The starting design is an antibody Fv modelled against a serine protease from Rhodobacterales. Its light chain lies along a target helix, and its heavy chain meets the helix's end and the loop beyond.

Target sequence: MLNGFRAEQGLGTVAPSEKLEEAAMAHALDMMRGGFFDHRGSDGSDVMARVRRAGYGACAVAENIARGQGGLAEVMGDWVASPGHRANLSMPQVTGYGLVRAQGNIWVLVLGRDGC

Starting design: VH: DVQLQESGPSLVKPSQTLSLTCSVTGDSITRGAWSWIRKFPGNRLEYMGYVRLNGETLYNPSLKSRISITRDTSKNQYYLDLNSVTTEDTATYYCANGDYEYWGQGTLVTVSA VL: DIVLTQSPATLSVTPGNSVSLSCRASQSVERGFHWYQQKSHESPRLLIKYAKFRDSGIPSRFRGRGRGTRFRLSINSVETEDFGMYFCQQLGIYHDTFGGGTKLEIK

The predicted pose of the binder on its target:
């Protein structure tokens, strides 16, 4: 689904990354347990800090968050329809992603590139 | 680094309120969530509840009528009150942060006449 | 409530051998799942976060796997400091719950 959208835009594919998934899962659970909805973590971290904490040597990173969508098709549709979220999905330089859902339908997508 | 330390009485009589304090250093309790957990004789762990970023609480339903978790951000402390205790509330009580990476040392509270 | 069932309750092992501990959740918790070690007179120590990620400083002989309802903790080449209690925990659904524990004991 993500790579289908990227292919329609003429963009390279992104591959699953365990390190980006770890960062995404940490933030999704932080938001669920902390009762907040924000790119900033409860400890003041941003997505760059979280991926580096997971051991990802990021040179580029972006994050989409969502709450309430019951499935992947819905959340991806909403992100594609939202200009800021769509811009993140369309970043040409990213090569990896992590996508997770926590209780309460809290979704976190982290896109990144390492090795620069 | 983050450190948590429980304090309070080691002995409480039945029907009284068990009151404990968790003192936190190395981080602000206004950030994240902060939990209470207890371990019964026989090694059973039970989540009791936590206080969230905005001061809201989430309690184990089995304790909801008896438990209160509060905080004092100026002292960087959060508290457990458990009302109407019985001998079945005898346990080691732990405070921990919301992702459970940091735990206090635990304090044994005995409920006995 | 999400019930976590740990098995076996007790596992006797000679140092140097490998073991696997199981935890089953009564419904899916996705990857909201942690493993802890607790030695006598100590607080719990976080070992494995989110089903598979070792916490900082945890030796590589500890490995977690699983998703949904079935989770395992492996300890390759058990060392003498590894003996103690092991607990699973779910935090993927509202109030957290813990398993009953597995005691890892020498021989």
């Amino acid at each position: 689904m993500l790579n289908g959208f990227r292919a329609e835009q003429g963009l390279g594919t992104v591959a699953p990354s365990e390190k980006l998934e770890e960062a995404a899962m940490a933030h999704a659970l932080d938001m669920m347990r902390g009762g907040f909805f924000d790119h900033r973590g409860s400890d003041g971290s941003d997505v760059m800090a979280r991926v580096r904490r997971a051991g990802y040597g990021a040179c580029a990173v972006a994050e989409n968050i969502a709450r309430g969508q019951g499935g992947l098709a819905e959340v991806m549709g909403d992100w594609v329809a939202s200009p800021g979220h769509r811009a993140n999905l369309s970043m040409p330089q990213v090569t990896g992603y992590g996508l997770v859902r926590a209780q309460g339908n809290i979704w976190v997508l982290v896109l990144g590139r390492d090795g620069c | 680094d983050v450190q948590l330390q429980e304090s309070g009485p080691s002995l409480v009589k039945p029907s009284q309120t068990l009151s404990l304090t968790c003192s936190v250093t190395g981080d602000s309790i206004t950030r994240g969530a902060w939990s209470w957990i207890r371990k019964f004789p026989g090694n059973r762990l039970e989540y009791m509840g936590y206080v969230r970023l905005n001061g809201e609480t989430l309690y184990n339903p089995s304790l909801k009528s008896r438990i209160s978790i509060t905080r004092d951000t100026s002292k960087n402390q959060y508290y457990l009150d458990l009302n109407s205790v019985t001998t079945e509330d005898t346990a080691t009580y732990y405070c921990a942060n919301g992702d459970y990476e940091y735990w206090g040392q635990g304090t044994l509270v005995t409920v006995s006449a | 409530d999400i019930v976590l069932t740990q098995s076996p309750a007790t596992l006797s092992v000679t140092p140097g051998n490998s073991v696997s501990l199981s935890c089953r959740a009564s419904q899916s918790v996705e990857r909201g799942f942690h493993w802890y070690q607790q030695k006598s007179h100590e607080s719990p120590r976080l070992l494995i976060k989110y089903a598979k990620f070792r916490d900082s400083g945890i030796p590589s002989r500890f490995r977690g796997r699983g998703r949904g309802t079935r989770f395992r903790l492996s300890i390759n080449s058990v060392e003498t400091e590894d003996f103690g209690m092991y607990f699973c925990q779910q935090l993927g659904i509202y109030h957290d719950t813990f398993g009953g524990g597995t005691k890892l004991e020498i021989k």

H: and L: mark heavy- and light-chain residues, and target residues have no prefix. Numbering is sequential along each chain.

On the helix, L:R31 and L:K52 form salt bridges with E21, L:K49 with E22, and L:D96 with R33. L:Y50 covers M25, A26 and L29, while H:L53 and H:R31 rest against loop residues S42 and D43. All structures and binding effects here are computed estimates, untested by experiment. Each step mutates the template, the best design so far, which changes only when a variant outperforms it.

## Step 1: Two tyrosines

What happens with H:Y50F in CDR-H2 and L:Y50L in CDR-L2?

Result: Predicted affinity decreases. H:F50 packs against R33, which the tyrosine only grazed. L:L50 contacts E22 and M25 but gives up A26 and L29, suggesting that leucine covers this nonpolar patch less well than a broad ring.

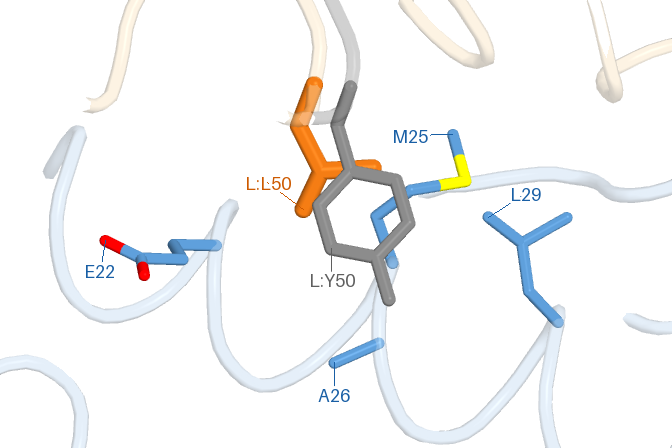
L:Y50L beside E22, M25, A26 and L29, with the old side chain gray, the new one orange and target residues blue. Dashes in these pictures mark polar contacts in a single prediction; the text follows the consensus of the predictions, so the two can differ.

## Step 2: Aromatic positions

What if H:Y50F is paired with L:F53I in CDR-L2?

Result: The variant is a poorer predicted binder. Its placement is uncertain, so new contacts cannot be read. L:F53 lay against E22, and branched isoleucine may be a poor substitute for that flat face.

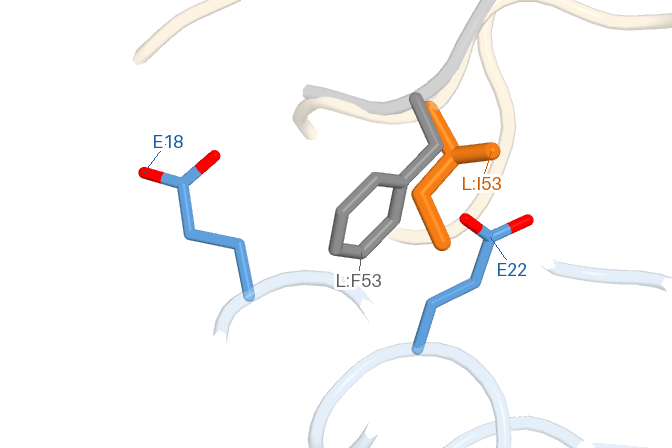
L:F53I near E18 and E22, overlaid on the template's pose.

## Step 3: Around R33

How does the design respond to H:Y50D with L:L91W in CDR-L3?

Result: Predicted binding is greatly reduced, and no reliable pose emerges. Both original residues border R33. Aspartate could in principle pair with it, but tryptophan may crowd the space where leucine packed.

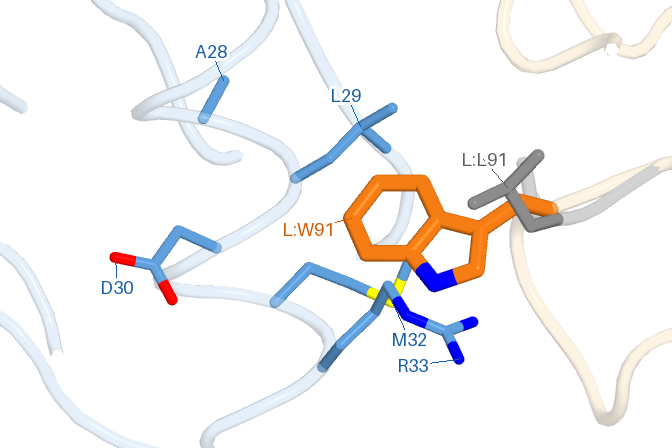
L:L91W overlaid on the template's pose near L29, M32 and R33.

## Step 4: Rings and charges

What follows from L:F53R together with L:D96Y in CDR-L3?

Result: By the model, binding is far less likely. The mutations remove the ring against E22 and the carboxylate paired with R33. Either loss could matter, and the pose is too uncertain to show what replaces them.

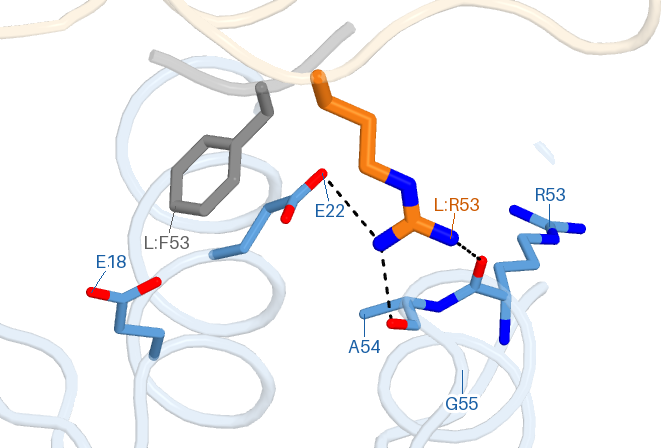
L:F53R with target residues E18, E22 and R53.

## Step 5: Facing L29

How do L:G32L in CDR-L1 and L:Y50R fare?

Result: Predicted affinity decreases sharply, with no dependable pose. L:G32 only brushed L29, while L:Y50 covered it along with M25 and A26. Adding bulk and a charge probably suits this nonpolar surface badly.

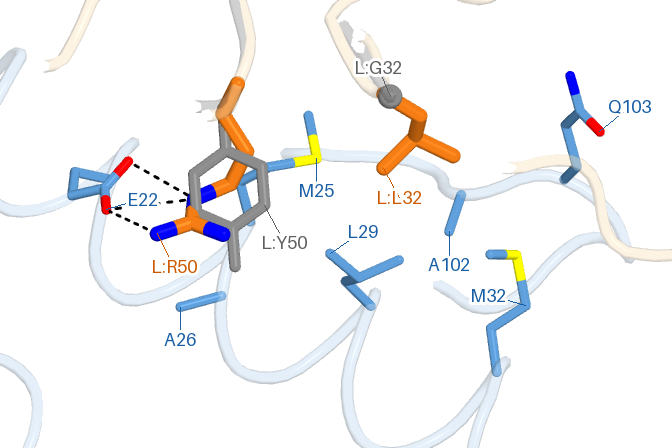
L:Y50R and L:G32L with M25, A26, L29 and M32.

## Step 6: Two leucines

What do H:Y50L and, in CDR-L3, L:G92L do?

Result: Predicted binding is essentially unchanged, so the template stays. H:L50 skims R33 as tyrosine did. L:L92 reaches A102, and H:R52 gains hydrogen bonds to the M32 and R33 backbone. Losses may offset these gains, including the L:K52 salt bridge to E21 and the L:I93 contact with Q103.

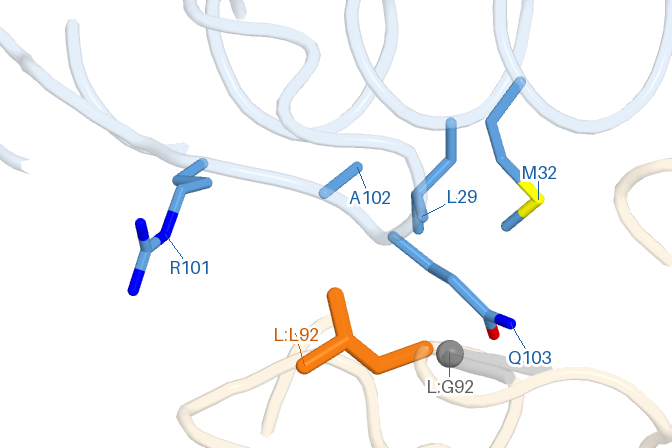
L:G92L near M32, A102 and Q103.

## Step 7: An arginine in CDR-H1

What is the effect of H:R31Q alone?

Result: Predicted affinity decreases. Arginine packed against D43, whereas glutamine hardly reaches it. A long, positive side chain seems a better match for this acidic loop residue.

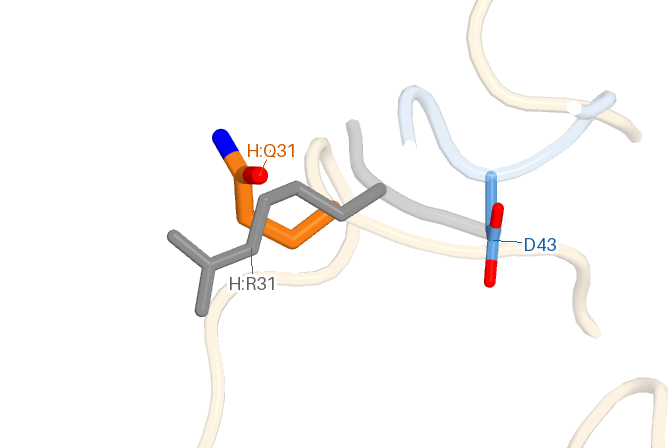
H:R31Q beside D43, with the old binder overlaid on the new pose.

## Step 8: A leucine in CDR-H2

How does H:L53Y compare with the template?

Result: Predicted affinity increases, and this becomes the template. Leucine touched S42, whereas tyrosine spreads across R40, S42, D43 and G44 and makes a backbone-to-backbone hydrogen bond with S42. H:A33 replaces H:R31 against D43, and H:R52 reaches S42. The broader side chain plausibly seats the heavy chain better on this loop.

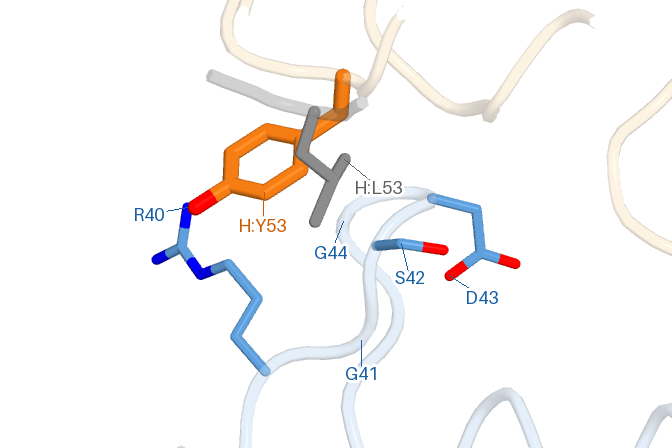
H:L53Y beside R40 through G44, with the old binder overlaid on the new pose.

## Step 9: An aspartate in CDR-L2

What does L:D55H do?

Result: Predicted affinity stays about level, and the mutation is not kept. Neither side chain makes lasting contact with the target, which may explain the indifference.

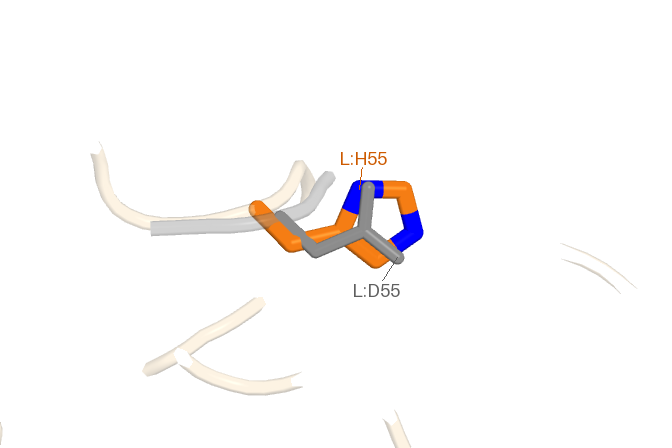
L:D55H, with no target residue close enough to draw.

## Step 10: An aspartate in CDR-L3

What happens with L:D96R?

Result: This is a much poorer predicted binder, and it cannot be placed reliably. Aspartate formed a salt bridge with R33, so arginine probably turns attraction into repulsion while adding bulk.

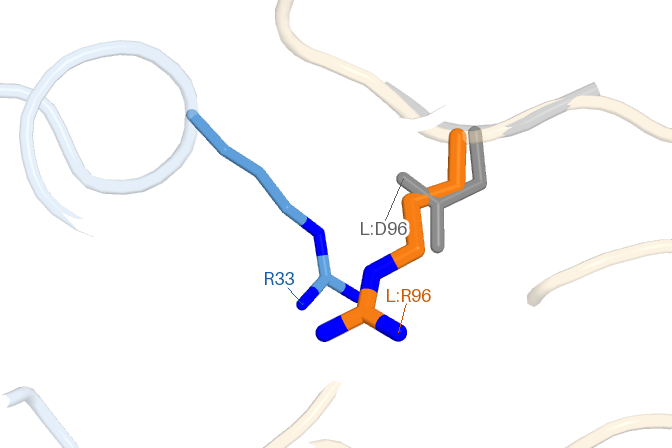
L:D96R beside R33, overlaid on the template's pose.

## Step 11: Loops and framework

How do H:R52L in CDR-H2, L:K49R in the framework and L:L91P act together?

Result: Predicted binding is greatly reduced. In the template, H:R52 hydrogen-bonds to the G34 backbone, L:K49 pairs with E22, and L:L91 lies against R33. Leucine's side chain cannot donate that hydrogen bond, and proline may distort CDR-L3, but without a trustworthy pose the cause stays open.

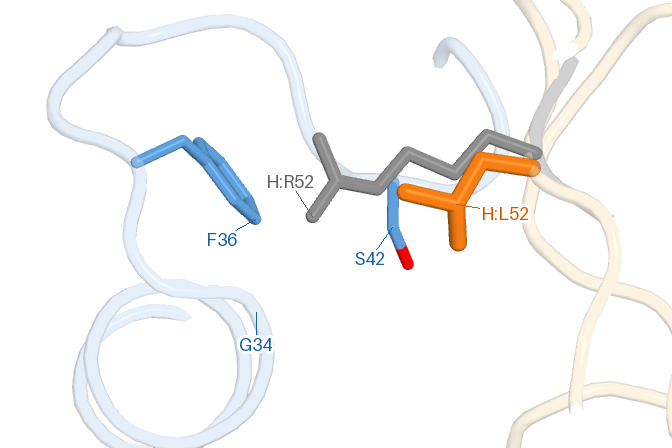
H:R52L overlaid on the template's pose near G34, F36 and S42.

## Step 12: Acid to amide

What about L:D96Q?

Result: The design is less likely to bind, by the model. The salt bridge to R33 fades to a glancing contact. L:L91 gains a backbone hydrogen bond to R33, but H:Y53 loses its own to S42. Together with step 10, this suggests that the position prefers a negative charge, with neutral worse and positive worst.

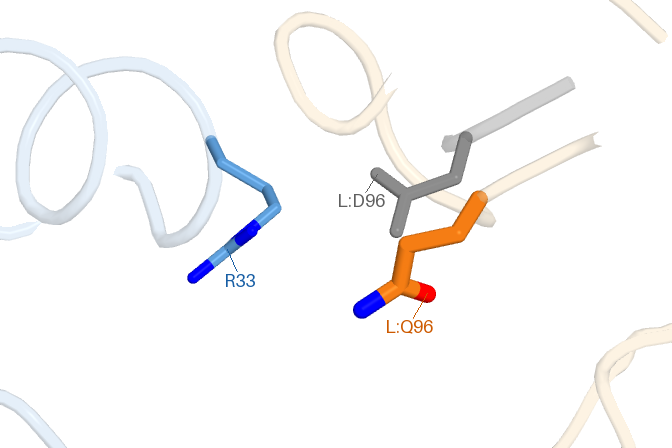
L:D96Q beside R33.

## Step 13: Two threonines

What comes of L:Y50T with L:G92T?

Result: Predicted affinity decreases steeply, leaving the pose unresolved. Threonine is probably too short to span M25, A26 and L29 as tyrosine did. It may also constrain CDR-L3, where glycine lightly touched L29, M32 and Q103.

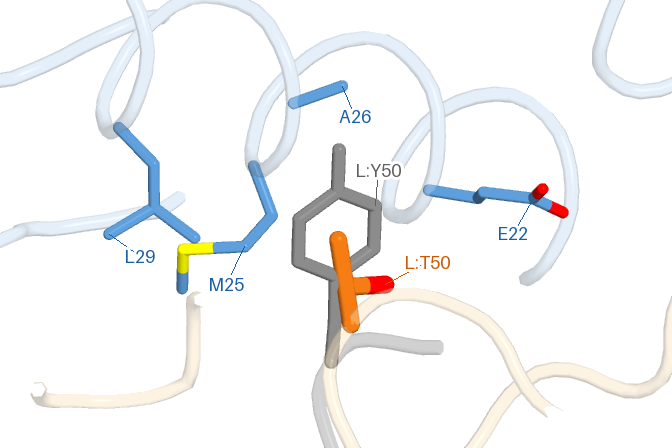
L:Y50T with E22, M25, A26 and L29.

## Step 14: Histidine and methionines

How does the template take H:A33H in CDR-H1, L:R31M in CDR-L1 and L:I93M in CDR-L3?

Result: Predicted binding is improved, and all three are carried forward. H:H33 trades alanine's contact with D43 for a hydrogen bond to D30. L:M31 keeps M25 but gives up the E21 salt bridge. L:M93 extends from Q103 to M32 and G104, and its backbone hydrogen-bonds to Q103.

Elsewhere, H:G32 takes over the backbone bond to S42 from H:Y53, and H:Y50 bonds to the R33 backbone. Flexible, nonpolar methionines plausibly suit M25 and M32, though no single mutation can take the credit.

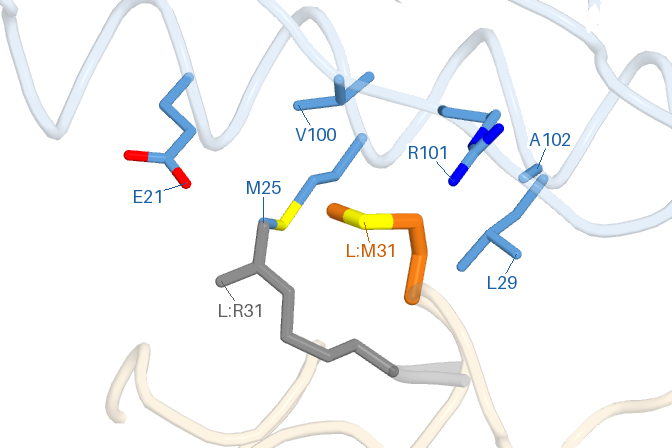
L:R31M near E21, M25 and L29.

## Step 15: CDR-H1 and CDR-L2

What do H:G32V, H:H33Y and L:F53L produce?

Result: The model makes binding far less likely. H:Y33 keeps the D30 hydrogen bond and adds packing, but H:V32 loses glycine's backbone bond to S42. L:L53 retains E22 while losing the ring's contacts with E18 and E21. These losses may outweigh the extra packing.

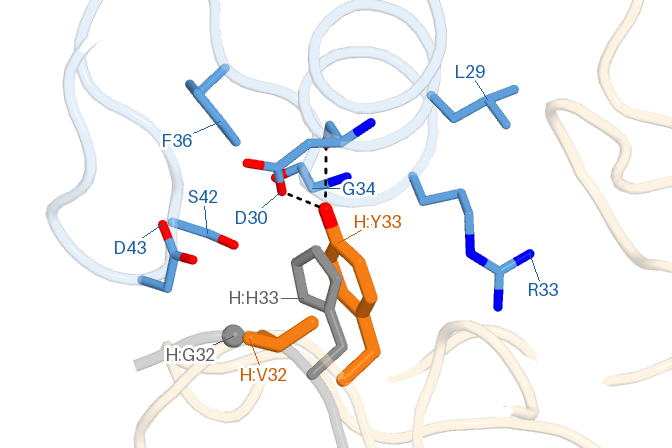
H:H33Y and H:G32V near D30, R33, G34, S42 and D43.

## Step 16: Two aspartates

What if H:D99I in CDR-H3 accompanies L:D55H?

Result: The variant is a better predicted binder, and both mutations join the template. Neither position steadily touches the target before or after. L:E30 gains packing against R101, but the contacts do not clearly explain the improvement. L:D55H alone was neutral on an earlier template, which hints at H:D99I or the combination.

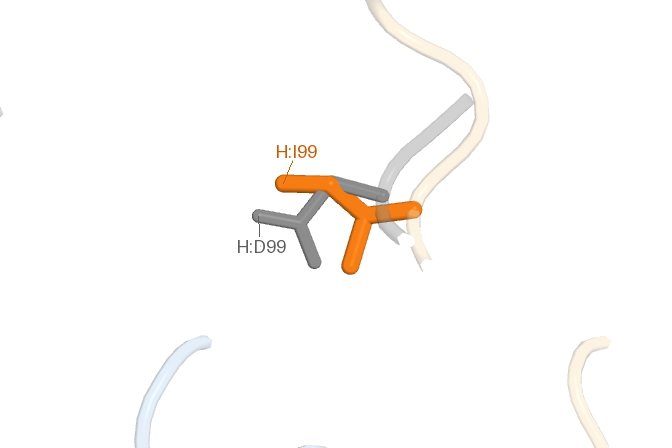
H:D99I, with no target residue near enough to show.

## Step 17: An arginine in CDR-H2

How does H:R52G fare?

Result: Predicted binding is reduced. Arginine hydrogen-bonded to the R33 backbone and lay against G34, while glycine holds no lasting contact. Neighbours also let go: H:H33 loses its bond to D30, H:Y50 its packing on R33, and H:Y53 its contact with F36. The arginine may therefore help position the surrounding loops.

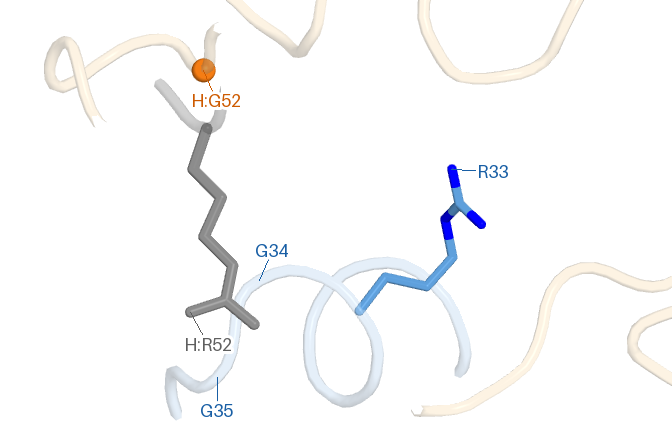
H:R52G beside R33, G34 and G35.

## Step 18: CDR-H2 and CDR-L3

What is the effect of H:Y53L with L:G92T?

Result: Predicted affinity decreases. Leucine still meets F36 and S42, and threonine packs against Q103, which glycine only grazed. However, L:Q90 loses its hydrogen bond to Q103, and L:E30 leaves R101 and A102. Threonine may disturb that region, while step 8 suggests that losing tyrosine also has a cost.

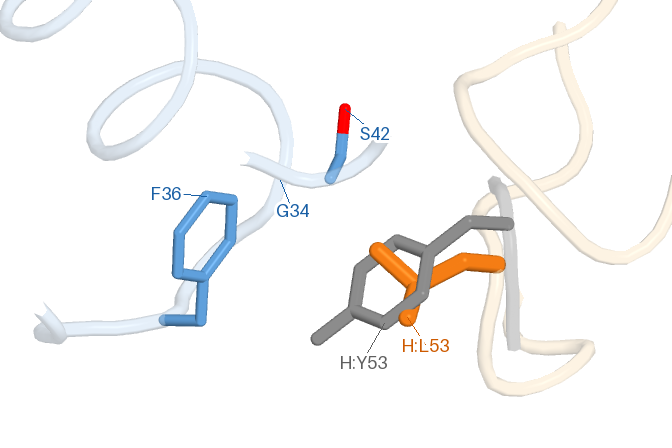
H:Y53L near G34, F36 and S42.

## The resulting design

The best design is the template from step 16, a far better predicted binder than the start, with a confidently modelled interface. It carries H:A33H, H:L53Y, H:D99I, L:R31M, L:D55H and L:I93M.

Final sequence: VH: DVQLQESGPSLVKPSQTLSLTCSVTGDSITRGHWSWIRKFPGNRLEYMGYVRYNGETLYNPSLKSRISITRDTSKNQYYLDLNSVTTEDTATYYCANGIYEYWGQGTLVTVSA VL: DIVLTQSPATLSVTPGNSVSLSCRASQSVEMGFHWYQQKSHESPRLLIKYAKFRHSGIPSRFRGRGRGTRFRLSINSVETEDFGMYFCQQLGMYHDTFGGGTKLEIK

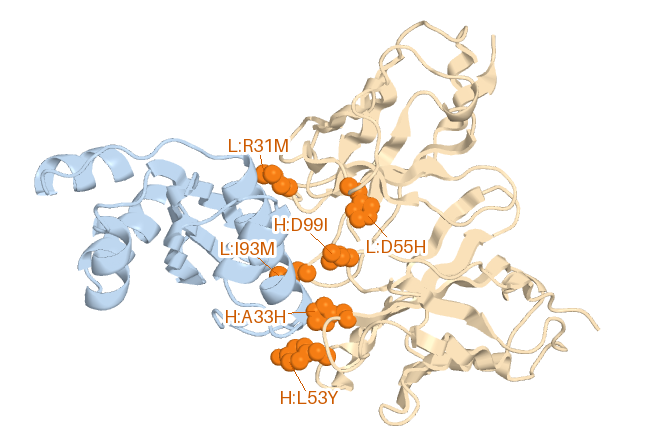
The final complex, with the target pale blue, the binder pale orange and side chains that differ from the start as orange spheres.

## What this target wants

Along the helix, the predictions favor matching each patch's chemistry. Acidic E21 and E22 take positive partners at L:K49, L:K52 and L:R67, alongside the ring of L:F53. Nonpolar M25, A26 and L29 take aromatic L:Y50, with L:M31 also on M25. R33 calls for an acid at L:D96, with L:L91 packed beside it. Near the helix's end, hydrogen-bonding side chains fit: H:H33 for D30, and H:Y50 and H:R52 for the R33 backbone.

Beyond the helix, the predictions favor a broad ring at H:Y53 against F36 and S42, glycine at H:G32 for close backbone approach, and long, positive H:R31 beside D43. On the other flank, L:E30 pairs with R101, L:Q90 hydrogen-bonds to Q103, and flexible L:M93 covers M32, Q103 and G104.

The clearest predicted penalties come from neutralizing or reversing L:D96 and from replacing H:R31 or H:R52 with shorter, uncharged residues. Replacing L:Y50, L:F53, L:L91 or H:G32, or putting threonine at L:G92, also looks unfavorable, though those changes were tried only alongside others.